The antibody binder in this note covered one face of the phycobilisome degradation protein NblA from Cyanobacteriota, made up of two helices and the loop between them. The helices offered a greasy patch of leucine, phenylalanine and methionine side chains with polar and charged residues around it, while the loop was mostly polar. NblA is a small protein that promotes breakdown of the cyanobacterial light-harvesting complex when nutrients run short. Every structure and every outcome below was computed; none was measured in the laboratory.

Target sequence, NblA: MIRIRNVVQEALSSGYLTVEAEEQLRKMLSQKYDLDDFKAFMSLQEAAMAGLVKQQSRELLRSP

Starting binder, an antibody Fv with VH and VL chains: VH: EVKLEESGGGLVQAGGSMKLSCVASGFSFGSYFMNWVRQSPEKGLEWVAEIAPPLPGGATHYAESVKGRFSISRDDSRSTVYLQMNNLRAEDTGIYYCTRIDSDEYGNLHYWGQGTSVTVSS VL: DIVLTQSPASLAVSPGQRATISCRPSESVKVGGYDVLNWFQQKPGQPPKLLIYAASNRESGVPARFTGSGSGTDFSLNIHPMEEDDIAMYFCQQIRINPVTFGGGTKLEIK

The predicted pose of the binder on its target:
């Protein structure tokens, strides 16, 4: 079973969050999740805001 | 110094609509889940809705009792979370609190606004 | 959703005596070795105030007469000695699985 923590770990280790992974997270966060998955997501949020993880979705918005 | 201030409540007829606002200050609003919790004398405290920070695009989650009728949204540039309530029913009557979930080890609802009162008349 | 069954709904206690409030979740609230069950106090006209987190830890500034205990699916809030300032509604809360849910509340009064 794919969990929020698994998607987070992949993004943190690669430094890159794909549009597919972002959509997976959105779906998972709209369903039931436990406190450990909540904490995992919050760590990804912090890493992305600190520039440690690049978001594919934001790169596409900046493309000419 | 964290402050949450709800507004937009009042009296509304059953079947009507109302939009609540909660202005936040004293923290980095865009980094936090925000929630609405309501309270009535008969049902006590009842979680209503949550909205995630923008990564991934502000995912939302609703109590079964309000699904399809209520919509939570956020405007991070104004540090404001909203609750759009449609097709209101008498059982939606109560005090609506805006709350912030902390990202500490326990994820507690440590910060609450003073609440805004919603009364749905038949 | 995890349902929290709180009892009694109302309780009157003489000053200096013990008040005991029960909270029973419909399933375990344990995460990573902790029971993530909280207790809130709410006085009239105020939002809820956190008293106890993770079943037994007092929040900063909460008097020692408030004690949380229990594990798994059976939890208690104990107030001893009861003081007039403790007249309030009390709620338990779980945060193991969203959505966060609350007990039905206990109205605590002076006898």
């Amino acid at each position: 079973m794919i969990r929020i923590r698994n998607v987070v770990q992949e993004a943190l280790s690669s430094g890159y969050l794909t549009v597919e992974a972002e959509e997976q997270l959105r779906k998972m966060l709209s369903q039931k999740y436990d406190l450990d998955d909540f904490k995992a997501f919050m760590s990804l949020q912090e890493a992305a805001m600190a520039g440690l993880v690049k978001q594919q979705s934001r790169e596409l918005l900046r493309s000419p | 110094e964290v402050k949450l201030e709800e507004s937009g409540g009042g009296l509304v007829q059953a079947g009507g609509s109302m939009k609540l606002s909660c202005v936040a200050s004293g923290f980095s609003f865009g980094s936090y889940f925000m929630n609405w919790v309501r309270q009535s004398p008969e049902k006590g405290l009842e979680w209503v809705a949550e909205i995630a920070p923008p990564l991934p695009g502000g995912a939302t989650h609703y109590a079964e009792s309000v699904k399809g009728r209520f919509s939570i949204s956020r405007d991070d540039s104004r540090s404001t979370v909203y609750l759009q309530m449609n097709n209101l029913r008498a059982e939606d009557t109560g005090i609506y609190y805006c709350t912030r979930i902390d990202s500490d080890e326990y994820g507690n609802l440590h910060y609450w606004g003073q609440g805004t009162s919603v009364t749905v008349s038949s | 959703d995890i349902v929290l069954t709180q009892s009694p709904a109302s309780l009157a206690v003489s000053p200096g005596q013990r008040a005991t409030i029960s909270c029973r979740p419909s399933e375990s609230v344990k995460v990573g070795g902790y029971d993530v069950l909280n207790w809130f106090q709410q006085k009239p006209g105020q939002p809820p105030k956190l008293l106890i987190y993770a079943a037994s830890n007092r929040e900063s500034g909460v008097p020692a007469r408030f004690t949380g205990s229990g594990s798994g699916t059976d939890f208690s809030l104990n107030i001893h000695p009861m003081e007039e300032d403790d007249i309030a509604m009390y709620f338990c809360q779980q945060i193991r699985i969203n959505p966060v849910t609350f007990g039905g509340g206990t109205k605590l009064e002076i006898k």

Numbering is sequential along each chain. In the starting model, VH did most of the greasy work. VH Phe33 sat among target Leu29, Phe38, Phe41 and Met42, and VH Pro53, Leu55 and Pro56 covered the neighbouring surface around target Phe41. VH Glu50 hydrogen-bonded to target Tyr33. VL lay over the loop: its Asp1 formed a salt bridge with target Lys32, and Arg96 and Asn98 paired through their backbones with target Leu35 and Tyr33. Each mutant below was built on the current lead, which at first was this starting design.

The first mutant carried VH Leu55Asn, in CDR-H2. Leu55 had nestled against target Leu17, Phe41, Leu44, Gln45 and Gln55. The mutant was expected to be a much weaker binder, and the lead stayed as it was. The model gave no reliable placement for Asn55, so its new contacts cannot be described. The likely reason is polarity: an amide is a poor replacement for a greasy side chain on a largely nonpolar surface.

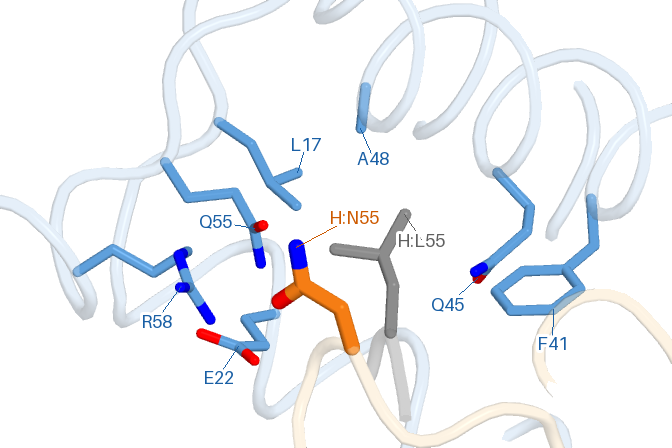
VH Leu55Asn, laid onto the earlier design's pose, with the old side chain in gray, the new one in orange and target residues including Leu17, Phe41, Gln45 and Gln55 in blue. Here and below, any dashes link polar atoms that lie close in one sampled model; the discussion ignores those that don't recur across predictions.

The next mutant carried VH Phe33Tyr, in CDR-H1. Phe33 had been surrounded by target Leu29, Phe38, Phe41 and Met42. The change was predicted to weaken binding by a large margin, and it was not kept. Tyr33 had no dependable position in the model. Tyrosine keeps the aromatic ring but adds a hydroxyl, which probably suited these nonpolar neighbours badly.

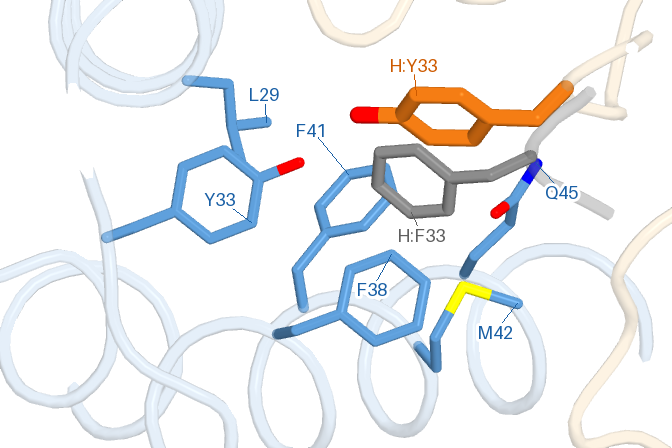
VH Phe33Tyr beside target Leu29, Phe38, Phe41 and Met42.

VH Glu105Phe followed, in CDR-H3. Glu105 had made a hydrogen bond to target Lys39 through its backbone, not its side chain. The Phe105 mutant came out far behind in the prediction, and the lead was unchanged. Its binding pose was too uncertain to read contacts from. Losing a negative charge near a lysine may have contributed, but the contacts do not settle the matter.

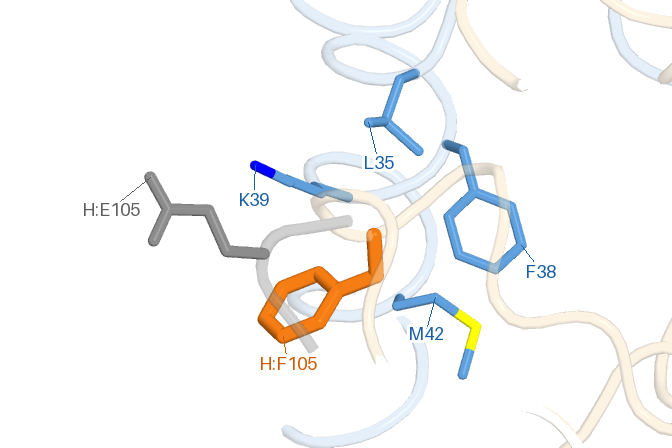
VH Glu105Phe, laid onto the earlier design's pose, near target Leu35, Phe38, Lys39 and Met42.

Another mutant combined two changes, VH Ser31Asp in CDR-H1 and VL Asn98His in CDR-L3. Ser31 had only grazed target Met42, Gln45 and Met49. Asn98 had been busier: its side chain hydrogen-bonded to the backbone of target Gln31 and Tyr33, it lay against Lys32 and Tyr33, and its backbone paired with that of Tyr33. Predicted affinity was about the same as the lead's, so neither change was carried forward. Asp31 now rested on Met49, while His98 kept the backbone pairing and the contact with Tyr33 but gave up the side-chain hydrogen bonds. The surviving backbone pairing may explain why so little was lost, though the two effects could not be separated.

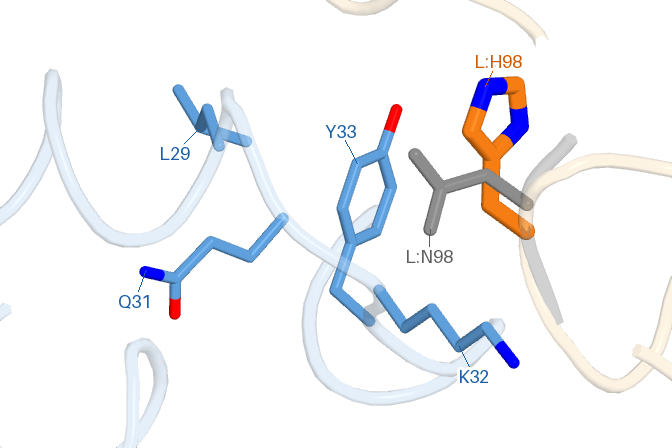
VL Asn98His, one of the mutant's two changes, beside target Gln31, Lys32 and Tyr33.

VH Gly107Ser came next, in CDR-H3, where Gly107 had come only marginally near target Leu35. This mutant was expected neither to help nor to hurt, and the lead was retained. Ser107 made no lasting contact with the target, although VL Ile95 now touched Leu35. A residue at the edge of the interface would be expected to matter little.

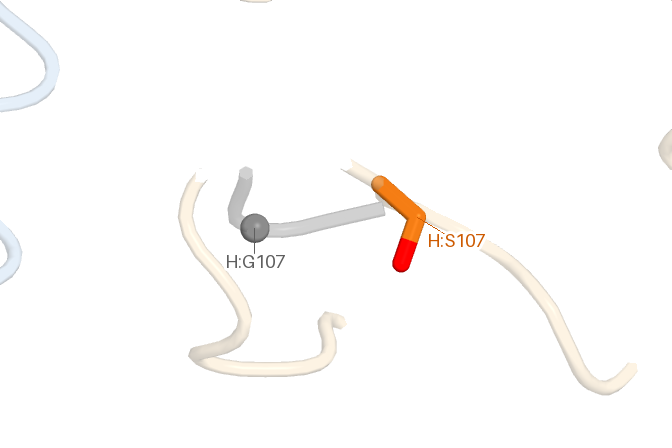
VH Gly107Ser, with the old binder laid onto the new pose and no target residue close enough to be drawn.

VH Leu55Glu returned to the CDR-H2 position that lay against target Leu17, Phe41, Leu44, Gln45 and Gln55, this time with an acid. It was expected to hurt binding badly, and Leu55 remained in the lead. As with Asn55, the model could not place the new residue convincingly. A negative charge was probably costly to bury against mostly greasy neighbours.

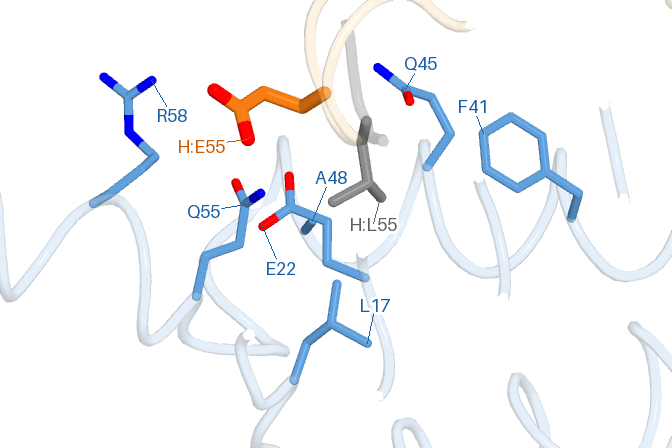
VH Leu55Glu, laid onto the earlier design's pose, near target Leu17, Phe41, Gln45 and Gln55.

The mutant with VH Ile101Thr altered CDR-H3 where Ile101 had rested on target Phe38. It came out ahead in the prediction and became the current lead. Thr101 still touched Phe38. Elsewhere, the backbone of VH Ser31 now hydrogen-bonded to target Gln45, the side chain of VH His61 to the backbone of Ser30, and VL Val31 reached Asp36. These added contacts may account for the gain, but the local contact alone does not show why threonine should be better.

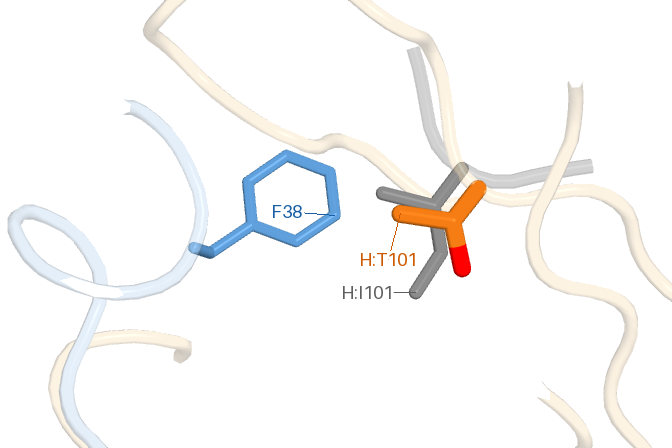
VH Ile101Thr against target Phe38.

On that lead, VH Pro56Val was tried in CDR-H2. Pro56 had been lying against target Arg26 and Phe41. The mutant was predicted to strengthen binding, and Val56 was carried forward. Valine touched Glu22 and Leu25 as well as Arg26 and Phe41, and its backbone hydrogen-bonded to Arg26. The broader contact of a nonpolar side chain is the likely source of the improvement.

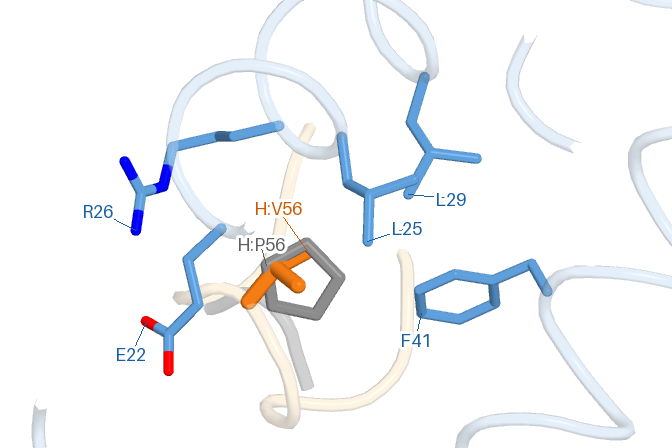
VH Pro56Val beside target Glu22, Leu25, Arg26, Leu29 and Phe41.

VL Val31Ser moved attention to CDR-L1, where Val31 had been in contact with target Asp36. The Ser31 mutant was expected to be a stronger binder and became the current lead. Serine now hydrogen-bonded to Asp36. That fits simple polarity: a hydroxyl can satisfy an acidic side chain in a way that valine cannot.

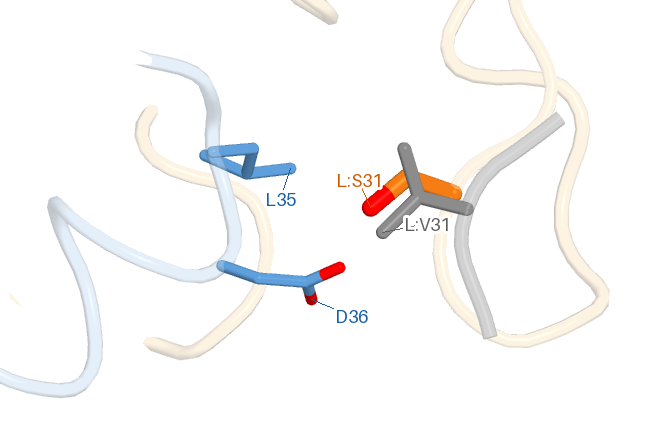
VL Val31Ser next to target Leu35 and Asp36.

VL Arg96Lys was then made in CDR-L3. Arg96 had joined target Leu35 through a hydrogen bond between the two backbones. Predicted affinity held level with the lead, which therefore kept arginine. Lys96 preserved the same backbone pairing, although the hydrogen bond from the VL Asn98 side chain to the backbone of Gln31 disappeared. Since the pairing does not use the side chain, and the positive charge was retained, a small effect is reasonable.

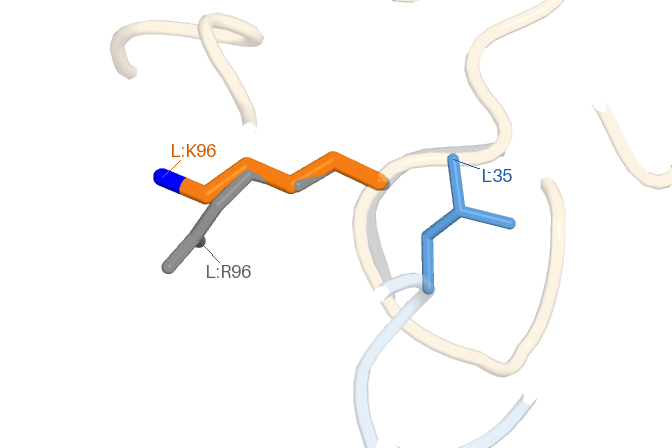
VL Arg96Lys near target Leu35.

A second double mutant joined VH Pro53Thr, in CDR-H2, to VL Asn98His, in CDR-L3. Pro53 had covered target Phe41 and Gln45. Asn98 still had its side-chain hydrogen bonds to the backbone of Gln31 and Tyr33, its contacts with Lys32 and Tyr33, and its backbone pairing with Tyr33. Together the changes were predicted to strengthen binding, and both entered the current lead. Thr53 hydrogen-bonded to Gln45 while still touching it; His98 kept its backbone pairing and its contact with Tyr33. Some contacts made by VH Val56, Ala59 and His61 were lost. The new polar match between threonine and glutamine may have helped, but the gain belongs to the pair, because neither change was tested alone.

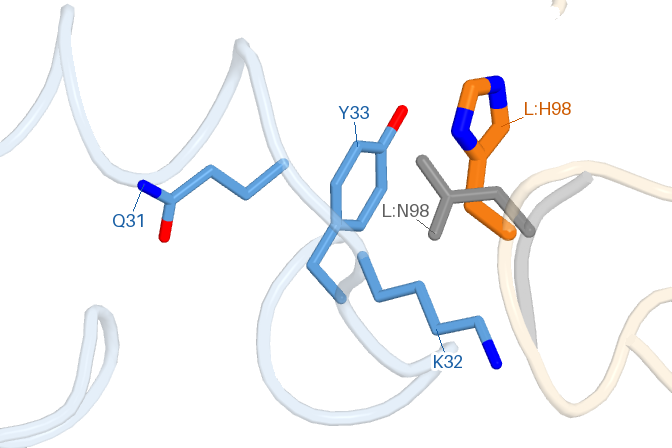
VL Asn98His, one of the mutant's two changes, beside target Gln31, Lys32 and Tyr33.

VL Ser31Glu revisited CDR-L1, where Ser31 hydrogen-bonded to target Asp36. The prediction put this mutant on a par with the lead, and serine stayed. Glu31 lay against Asp36, with its negative charge close to both Asp34 and Asp36, while VH Ala59 regained contact with Leu29. Repulsion between like charges would be expected to cost something, so why the mutant broke even is not clear from the contacts.

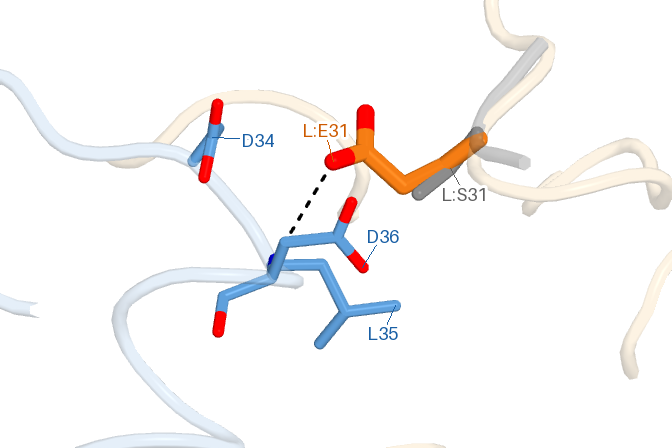
VL Ser31Glu near target Asp34, Leu35 and Asp36.

VL Arg96Lys was repeated on the newer lead, in which VL residue 98 was histidine. Arg96 was again paired backbone to backbone with target Leu35. Once more there was no meaningful predicted difference, and Arg96 was retained. Lys96 made the same pairing, consistent with a position where either positively charged side chain is tolerated.

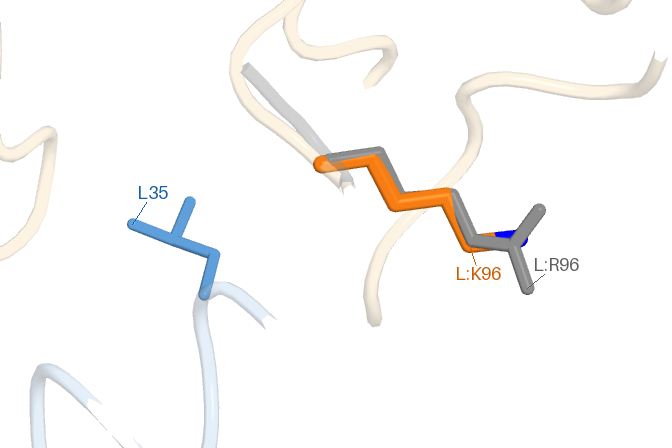
VL Arg96Lys, on the newer lead, near target Leu35.

The next mutant combined VH Tyr106Glu, in CDR-H3, with VL Ile97Pro, in CDR-L3. Tyr106 had been only at the fringe of target Leu35, and Ile97 had lain against Asp34. The pair was predicted to weaken binding greatly, and both changes were dropped. Glu106 remained at the fringe of Leu35, while Pro97 shifted to Lys32. The hydrogen bonds from VH Ser31 to Gln45 and from VL Ser31 to Asp36 were lost, as was the contact between VL Val36 and Leu35; a few new contacts elsewhere did not compensate. Proline's rigidity may have disturbed the loop, but the added negative charge could also have contributed, and the two were not separated.

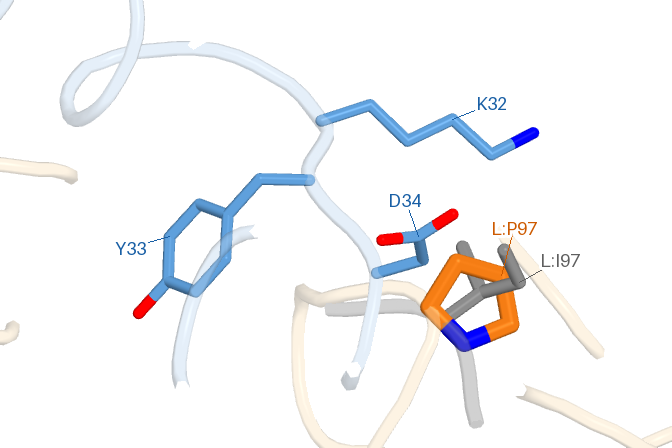
VL Ile97Pro, one of the mutant's two changes, beside target Lys32, Tyr33 and Asp34.

VL Ile97Tyr tested the same CDR-L3 position alone, starting from Ile97 in contact with target Asp34. It came out neither ahead nor behind in the prediction, and isoleucine was kept. Tyr97 still touched Asp34, and VL Arg96 gained a salt bridge with that same acid. The extra charge pairing brought no predicted benefit, for reasons the contacts do not reveal.

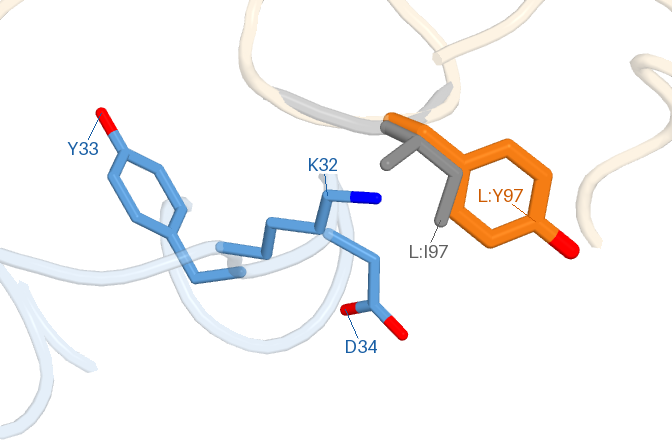
VL Ile97Tyr beside target Lys32, Tyr33 and Asp34.

VH Leu55Met brought a third replacement to CDR-H2. In this lead, Leu55 touched target Leu17, Phe41, Leu44, Gln45 and Gln55, and its backbone hydrogen-bonded to Gln55. Predicted affinity was essentially unchanged, so the lead kept leucine. Met55 retained the backbone bond and all of those neighbours except Leu17. Another greasy side chain of similar size was probably able to fill much the same space.

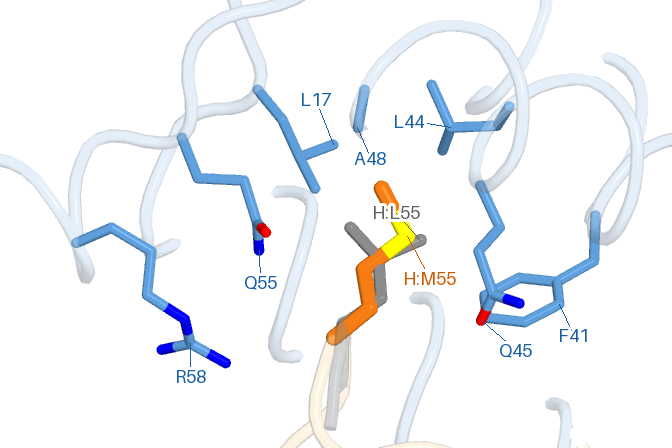
VH Leu55Met near target Leu17, Phe41, Leu44, Gln45 and Gln55.

The best design overall was therefore the lead carrying VH Pro53Thr, Pro56Val and Ile101Thr with VL Val31Ser and Asn98His. It was expected to be a much stronger binder than the starting design.

Final binder, VH and VL: VH: EVKLEESGGGLVQAGGSMKLSCVASGFSFGSYFMNWVRQSPEKGLEWVAEIATPLVGGATHYAESVKGRFSISRDDSRSTVYLQMNNLRAEDTGIYYCTRTDSDEYGNLHYWGQGTSVTVSS VL: DIVLTQSPASLAVSPGQRATISCRPSESVKSGGYDVLNWFQQKPGQPPKLLIYAASNRESGVPARFTGSGSGTDFSLNIHPMEEDDIAMYFCQQIRIHPVTFGGGTKLEIK

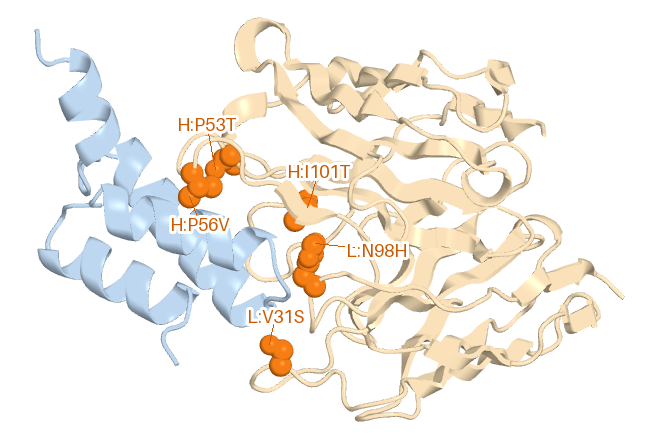
The whole final complex, with the target in pale blue, the binder in pale orange and the side chains that differ from the start as orange spheres.

For this target, the predictions favoured a greasy VH centre with polar contacts around it. VH position 55 needed a nonpolar side chain: leucine and methionine were comparable, whereas asparagine and glutamate were strongly disfavoured. At VH 33, phenylalanine was far better than tyrosine among target Leu29, Phe38, Phe41 and Met42. Valine was preferred to proline at VH 56, and threonine to isoleucine at VH 101, where contact with Phe38 was maintained. VH Glu105 was best left alone rather than replaced with phenylalanine.

Around the loop, the predictions favoured small polar or backbone-led contacts. Serine at VL 31 suited Asp36 better than valine did, and glutamate offered no further gain. VL 96 accepted arginine or lysine, and VL 97 accepted isoleucine or tyrosine. Proline at VL 97 is best treated with caution, since it was seen only alongside VH Tyr106Glu. Likewise, threonine at VH 53 and histidine at VL 98 were favoured as a pair, with their separate contributions unknown. The main things to avoid were polar or charged groups in the greasy centre, and changes that disturb the hydrogen bonds to the loop and its flanking helices.